# Designing a nanobody against ComF operon protein 2

Target, ComF operon protein 2 from Sporolactobacillus: MIIHNMMEDAVKDILEKQWGNLSISCYCSECKMDVLAMSLNRLKPHYIRNRAGMMYTKANLMTEQSRATILTAIVESSKVVSAHPCHR

Starting nanobody, numbered sequentially along the chain: QVQLQESGGGLVQAGGSLRLSCAASGSISSIPYDGWYRQAPGKEREFVAAIVGDGITLYADSVKGRFTISRDNAKNTVYLQMNSLKPEDTAVYYCAVLVGVGTYDLYWGQGTQVTVSS

Co-folded model of the target and the binder:
Amino acid sequence: MIIHNMMEDAVKDILEKQWGNLSISCYCSECKMDVLAMSLNRLKPHYIRNRAGMMYTKANLMTEQSRATILTAIVESSKVVSAHPCHR
Amino acid sequence: QVQLQESGGGLVQAGGSLRLSCAASGSISSIPYDGWYRQAPGKEREFVAAIVGDGITLYADSVKGRFTISRDNAKNTVYLQMNSLKPEDTAVYYCAVLVGVGTYDLYWGQGTQVTVSS
């Protein structure tokens, strides 16, 4: 049985697209993963376990409200990671 | 409760400029996201620009280099400077703000019409 948090896919997609626009002290993959993890911890999860739930949840996560909320969490997390990078 | 008041729309010739304003009022603790969106007749609403956090700006590819988003935090007002306007920029422009008090909700303005004639 596999349960999946659909927010992981949504945040990863937006983070990949916006990574170069973030004002962060280190752009390495470890810092990117720290931003991803911290962003996910600031956001409400959307767990699913079947394909019908996946399609419905994906559609809801692509609303402008969801995108704005996710981007805000990413920006806030990037400030924290920039101040305290995991490998410095 | 948040109220948004948009202004600055109108009719302009191609190549011209307009400046849109969106003033937010009401019970506002912080605005971590200010955005502009547009909807042309028969099309879906599309993202135009956003200013996030301390001033990270994002633009749709179709408006990069022509549009500039900015914010006056003292007035809780976001601006969209639109230069080199094209007929394809014709749309109703909506501002949208995220208000961060416990739960985040995206608030929308009523829209302001921008018409670019050839």
């Amino acid at each position: 049985m596999i349960i999946h948090n659909m927010m992981e896919d949504a945040v990863k997609d937006i983070l990949e697209k916006q990574w170069g626009n973030l004002s962060i002290s280190c752009y390495c993959s470890e810092c990117k993963m720290d931003v991803l993890a911290m962003s996910l911890n600031r956001l409400k999860p959307h767990y699913i376990r079947n394909r019908a739930g996946m399609m419905y949840t994906k559609a809801n996560l692509m609303t402008e409200q969801s995108r704005a909320t996710i981007l805000t969490a990413i920006v806030e997390s990037s400030k924290v990671v920039s101040a305290h990078p995991c490998h410095r | 409760q948040v109220q948004l008041q948009e202004s600055g729309g109108g009719l302009v010739q191609a190549g011209g400029s307009l400046r849109l304003s969106c003033a937010a009022s009401g019970s506002i603790s912080s605005i971590p996201y200010d955005g502009w969106y547009r909807q042309a007749p028969g099309k879906e609403r599309e993202f135009v620009a956003a200013i996030v956090g301390d001033g990270i700006t994002l633009y749709a590819d179709s408006v990069k280099g022509r549009f500039t988003i900015s914010r006056d935090n003292a007035k809780n007002t976001v601006y969209l400077q639109m230069n080199s306007l094209k007929p394809e920029d014709t749309a109703v422009y909506y501002c949208a703000v995220l208000v961060g008090v416990g739960t985040y909700d995206l608030y929308w303005g009523q829209g302001t019409q921008v018409t670019v004639s050839s």

All structures and binding effects described here were computed, not measured.

## Step 1: D54G + Y104L

Predicted binding of the D54G + Y104L variant was on a par with the starting design. Glycine at CDR2 position 54 gave up packing and a salt bridge with target K79, but the backbone of neighbouring G53 gained a hydrogen bond to that lysine, perhaps compensating. In CDR3, leucine kept the hydrogen bond that Y104 had made to target Q65, which needed only the backbone. The starting sequence remained the working design.

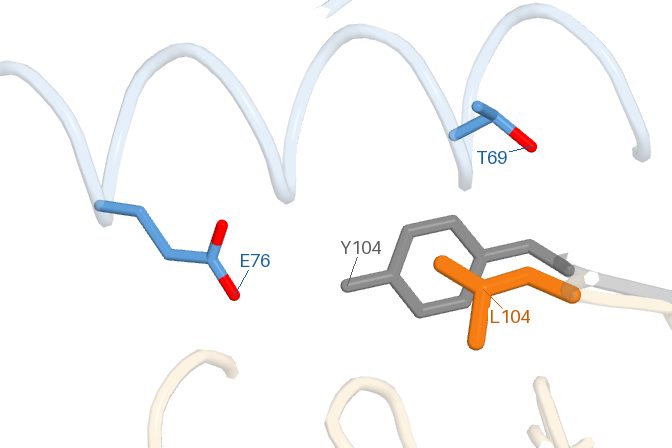
Y104L with target T69 and E76; in close-ups the old side chain is gray, the new one orange and target residues blue. Throughout, dashed lines are the polar contacts of just the one model drawn; the text goes by what most predictions agree on, which may be fewer bonds.

## Step 2: P32K

P32K was predicted to preserve the working design's affinity. In CDR1, lysine packed against target T72 as proline had, and binder Y104 gained contact with target T69. The new positive charge formed no salt bridge, and the substitution was set aside.

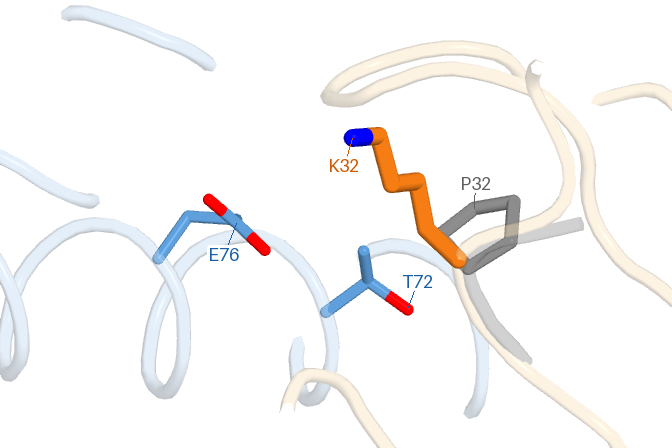
P32K with target T72 and E76.

## Step 3: P32K + D105R

Incorporating P32K + D105R boosted predicted affinity. This time position 32 exchanged packing on target T72 for a salt bridge with E76. Position 105 in CDR3 only grazed target Q65 before and after, while binder Y104 traded its hydrogen bond to Q65 for packing on T69. Since P32K alone had been neutral, the charge reversal at 105 apparently contributed, possibly indirectly. The pair entered the working design.

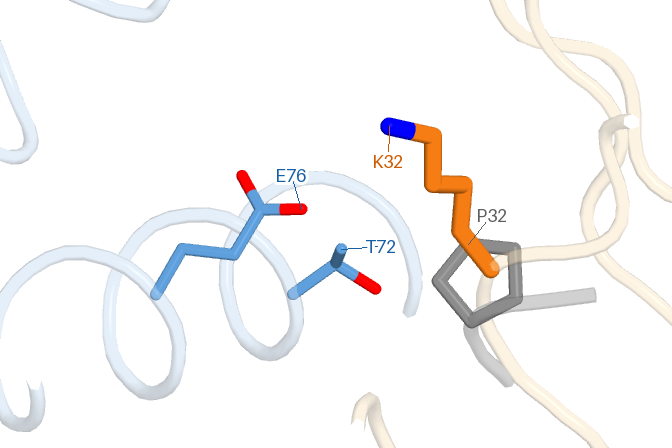
P32K with target T72 and E76.

## Step 4: V52I + G55D + V101I + G102E

The affinity of V52I + G55D + V101I + G102E was estimated to be higher than that of the working design. In CDR2, the larger isoleucine at 52 kept contact with target V75 and shifted from T72 to L71. Aspartate at 55, where glycine had made no steady contact, took over the salt bridge to target K79 from D54. Neither CDR3 position, 101 or 102, engaged the target steadily before or after.

Elsewhere, framework R45 paired with target E64, binder G53 hydrogen-bonded to K79, and binder L58 gained contact with Q18. No single substitution could be credited, and all four were carried forward.

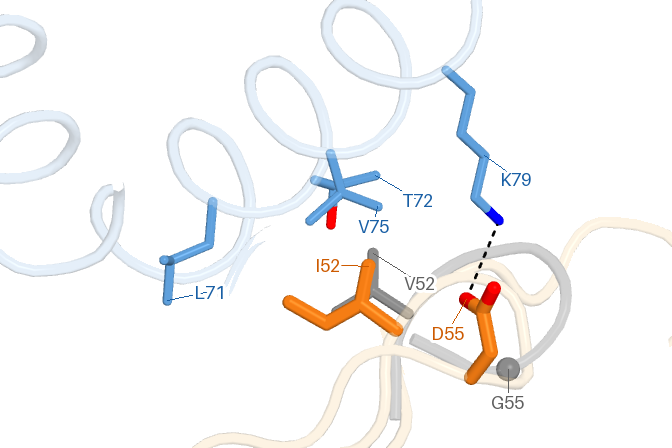
V52I and G55D with target L71, T72, V75 and K79.

## Step 5: D55L + L98N + L106D

For D55L + L98N + L106D, the computed result was a large loss of binding. The variant could not be placed reliably on the target, so only the old contacts offered clues. D55 had paired with target K79, while in CDR3, L98 had packed on A68 and L106 on E64 and Q65. Removing the acid and making both leucines polar probably undermined these contacts, and D106 might have been repelled by E64. The variant was dropped.

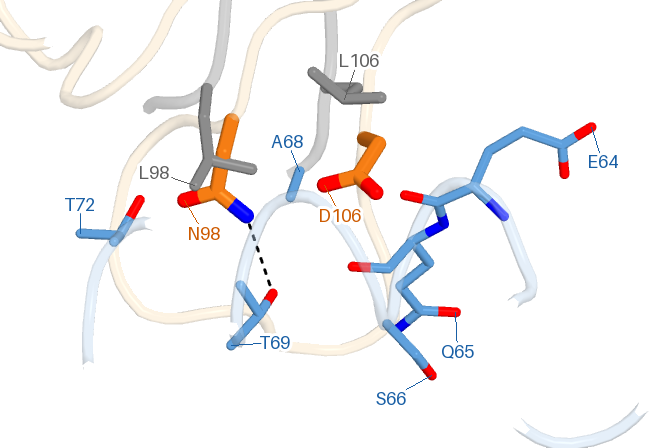
L106D and L98N with target E64, Q65, A68 and T69.

## Step 6: L58F

L58F was predicted to enhance affinity over the working design. This CDR2 leucine had lain against target Q18, N21 and L71. Phenylalanine kept those contacts and also reached L22 and V75, while binder L98 gained contact with T69. The broad ring probably covered this partly hydrophobic patch more completely. F58 joined the working design.

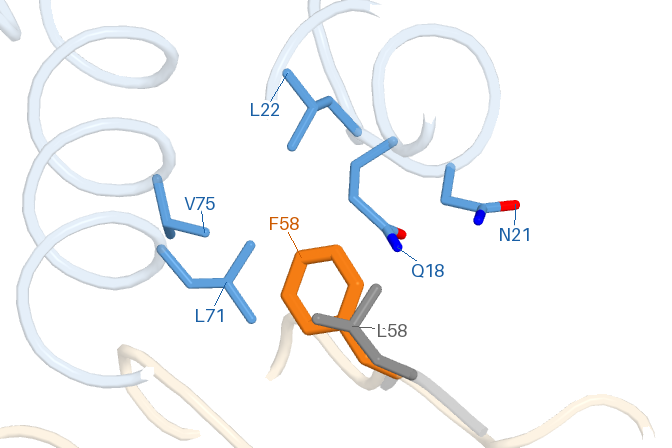
L58F with target Q18, N21, L22, L71 and V75.

## Step 7: Y104G

Incorporating Y104G did not alter predicted affinity. The tyrosine had only brushed target Q65 and T69, and glycine restored the backbone hydrogen bond to Q65. Binder L98 and I101 both reached target T72, and I101 also met T69. The ring therefore seemed dispensable, but the substitution was not kept.

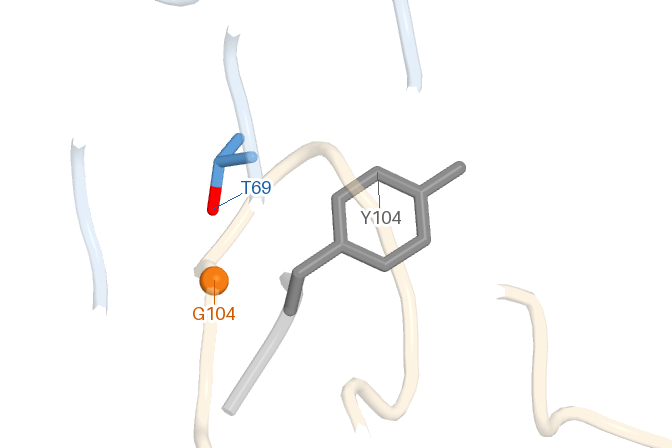
Y104G with target T69.

## Step 8: L98F

The affinity of L98F was estimated to be far lower than that of the working design. Leucine had packed on target A68 and T69. Phenylalanine lay on T69 and T72 instead, and binder L106 took up contact with A68. The contacts alone did not explain so large a loss, though the ring may have been too bulky to sit close against the helix. L98 was retained.

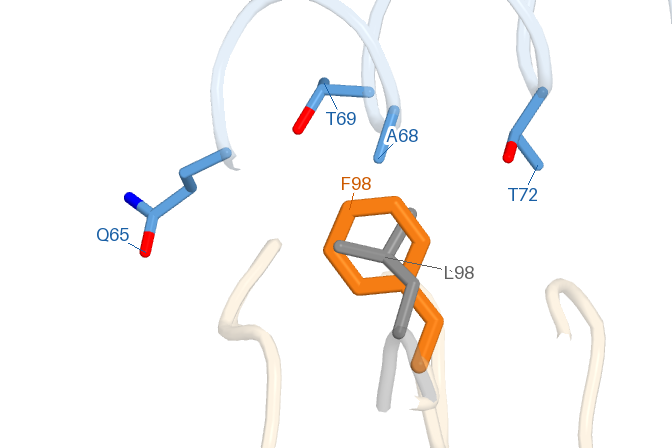
L98F with target A68, T69 and T72.

## Step 9: F58L + L98G + R105H

With F58L + L98G + R105H, modelled binding fell far below that of the working design. Leucine at 58 kept target Q18 and L71 but lost N21, L22 and V75. Glycine at 98 gave up the packing on A68 and T69, although binder L106 reached A68. Position 105 still only skimmed Q65. Shrinking two packing side chains was the likely cause, and nothing was carried forward.

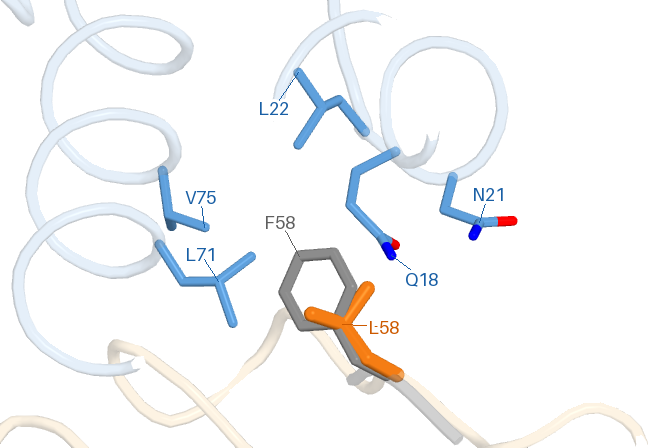
F58L with target Q18, N21, L22, L71 and V75.

## Step 10: R105H

R105H alone was predicted to preserve affinity. Histidine, like arginine, made only glancing contact with target Q65. This suggested that arginine itself was not required, and pointed to positions 58 and 98 for the preceding loss. The working design kept R105.

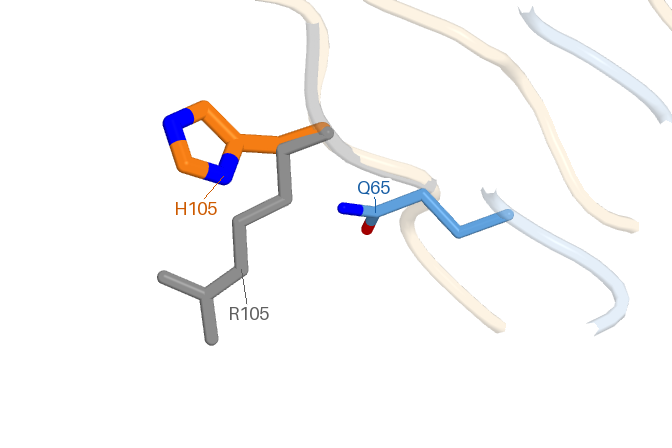
R105H with target Q65.

## Step 11: I56D + T103E

Incorporating I56D + T103E left predicted affinity about the same. In CDR2, aspartate kept isoleucine's packing on target V75 and added a hydrogen bond to S23 and a salt bridge to K79. In CDR3, position 103 went from no steady contact to a salt bridge with target K44. The cost of stripping water from charged groups may have cancelled the benefit of pairing them. Neither substitution was adopted.

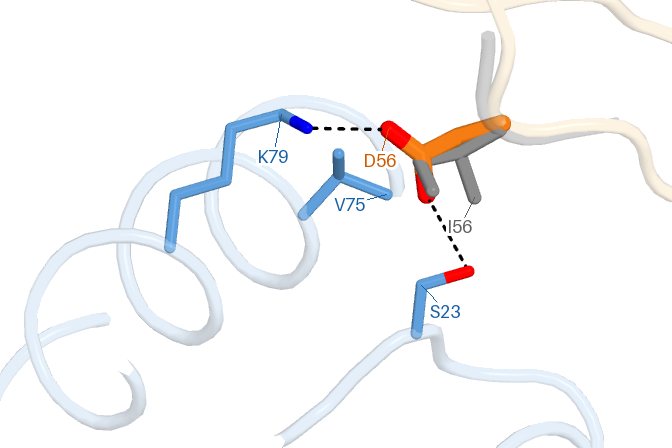
I56D with target S23, V75 and K79.

## Step 12: I56V + G100S + Y104P

The I56V + G100S + Y104P variant's affinity was estimated to exceed that of the working design. Valine at 56 still packed on target V75, and CDR3 position 100 remained without a steady partner. Proline at 104 replaced tyrosine's marginal contacts with packing on target T69 and a backbone hydrogen bond to Q65, while binder I101 settled against R42, T69 and T72. Proline restricts backbone motion and may have held CDR3 in a favourable shape, though its effect was not isolated. All three entered the working design.

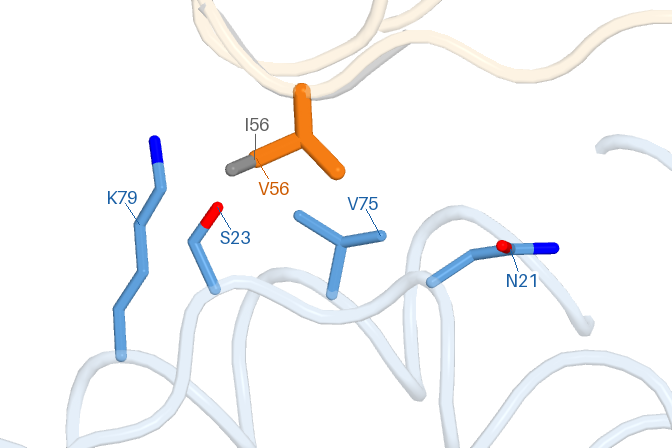
I56V with target N21, S23, V75 and K79.

## Step 13: I52M

The computed result for I52M was weaker binding than the working design. Isoleucine had by now been packing on target L71, T72 and V75, and methionine lost T72. Binder G53 and D55 also lost their bonds to target K79. A compact, β-branched side chain may brace CDR2 better than a long, flexible one. I52 stayed.

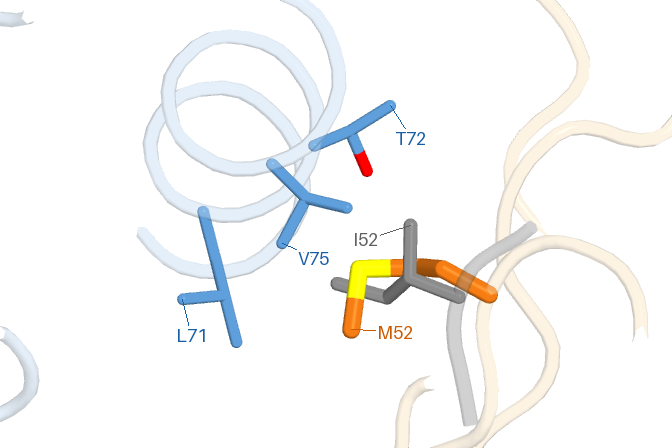
I52M with target L71, T72 and V75.

## Step 14: I52V + V56L

I52V + V56L was predicted to maintain affinity. Valine, also β-branched, kept isoleucine's contacts with target L71, T72 and V75, and leucine at 56 stayed on V75. Target R42 gained a salt bridge with binder E102 but also came near the like-charged binder K32, effects that may have offset each other. The working design was unchanged.

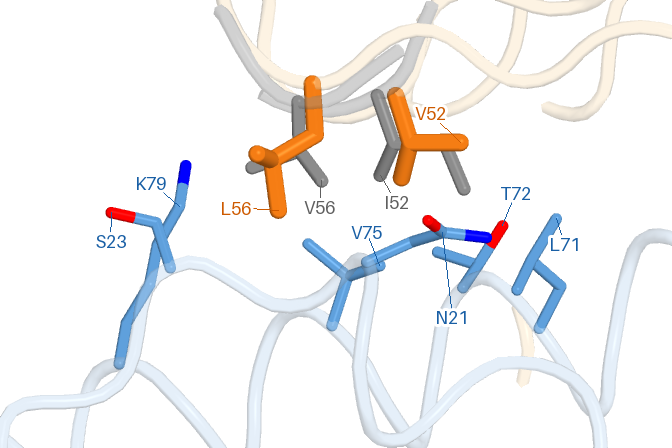
I52V and V56L with target L71, T72 and V75.

## Step 15: G53P + R105G

Incorporating G53P + R105G reduced predicted affinity. Proline kept glycine's backbone hydrogen bond to target K79, and position 105 stayed at the margin of Q65. However, binder D55 lost its salt bridge to K79, and F58 lost target N21 and L22. Proline may have distorted CDR2, although a contribution from R105G could not be excluded. Both were discarded.

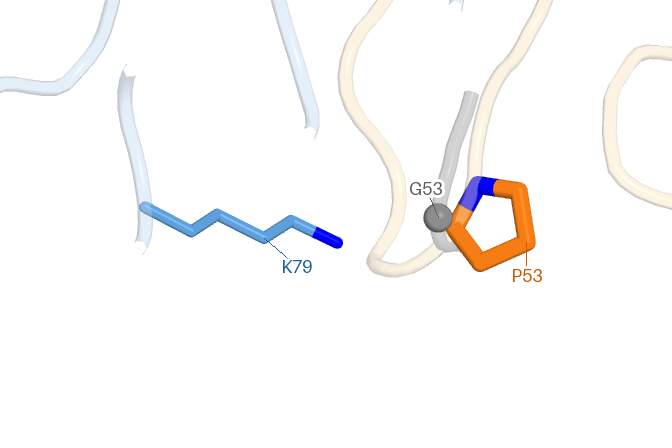
G53P with target K79.

## Step 16: G53N + D55G + L98F

The affinity of G53N + D55G + L98F was estimated to be far below that of the working design. N53 only grazed target T72, V75, E76 and K79, and G55 had no steady contact, so the hydrogen bond and salt bridge to K79 both disappeared. F98 added T72 to leucine's contacts with A68 and T69, but binder I101 lost R42 and T69, and F58 lost L22. L98F had already fared badly alone and probably shared the blame. None was kept.

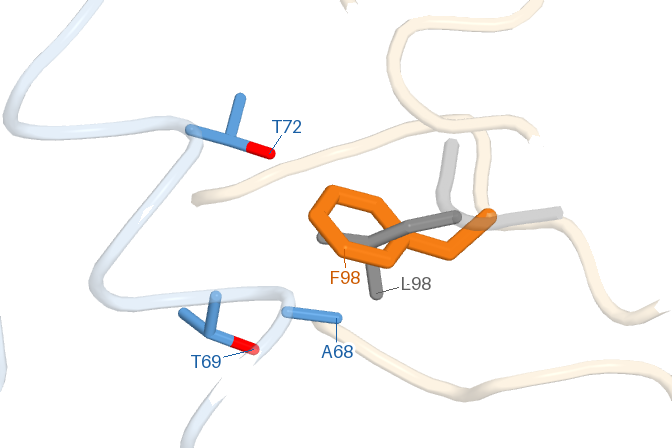
L98F with target A68, T69 and T72.

## Step 17: Y33L + D55E + L106P

For Y33L + D55E + L106P, the prediction was a large loss of binding. Leucine at CDR1 position 33 kept tyrosine's contact with target A68. The longer acid at 55 lost the K79 salt bridge and merely brushed S23, so charge alone seemed insufficient. Proline at 106, which has no backbone NH, still packed on Q65 but lost the hydrogen bond to it and the contact with E64. The binder's R45–E64, G53–K79 and F58–N21 contacts also disappeared. The damage could not be assigned to one substitution, and the variant was dropped.

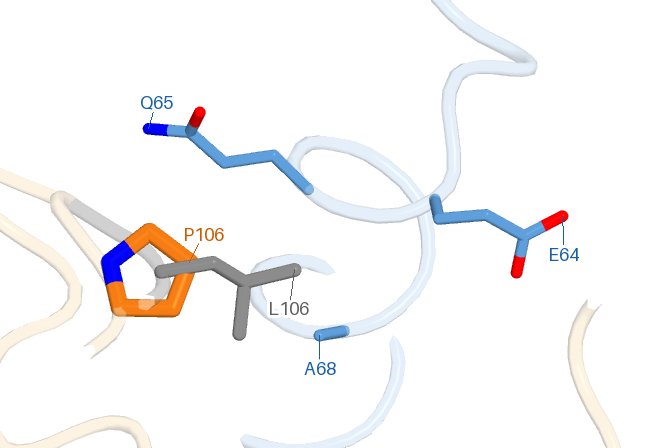
L106P with target E64, Q65 and A68.

## The final design

The best design was that of step 12, carrying P32K + V52I + G55D + I56V + L58F + G100S + V101I + G102E + Y104P + D105R. It had a confidently modelled interface and was predicted to bind far better than the starting nanobody.

Final sequence: QVQLQESGGGLVQAGGSLRLSCAASGSISSIKYDGWYRQAPGKEREFVAAIIGDDVTFYADSVKGRFTISRDNAKNTVYLQMNSLKPEDTAVYYCAVLVSIETPRLYWGQGTQVTVSS

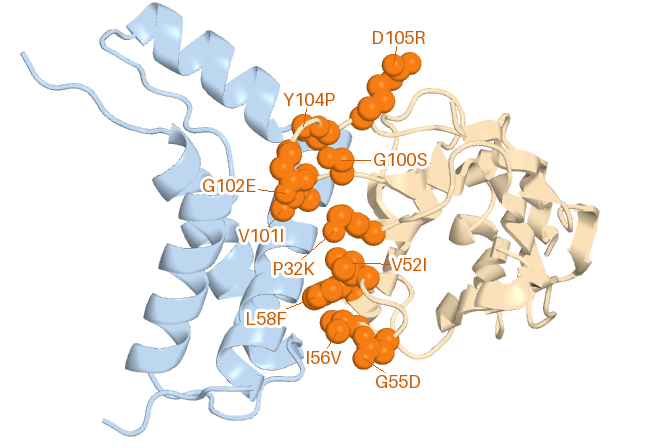
The final complex, with the target pale blue, the binder pale orange and side chains that differ from the start as orange spheres.

## What the target wants from a binder

The predictions favoured closely fitted hydrophobic packing along the target helix from E64 to K79. On the binder, this meant an aromatic ring at 58 spanning target Q18, N21, L22, L71 and V75, a β-branched residue at 52, and leucine at 98 against A68 and T69. Binder Y33 also covered A68, while I101 and P104 lay on T69. L106 engaged E64 and Q65, with framework Y37 and W108 also packing on E64.

Complementary charges accompanied this packing: binder R45 with target E64, K32 with E76, and D55 with K79, which also bonded to the backbone of G53. Further salt bridges brought no predicted gain, and binder positions 56, 104 and 105 accepted varied side chains.

The clearest substitutions to avoid were phenylalanine at 98 and methionine at 52, each unfavourable alone. Replacing G53, D55 or L106, or making position 98 tiny or polar, also accompanied predicted losses, though only in combination with other changes.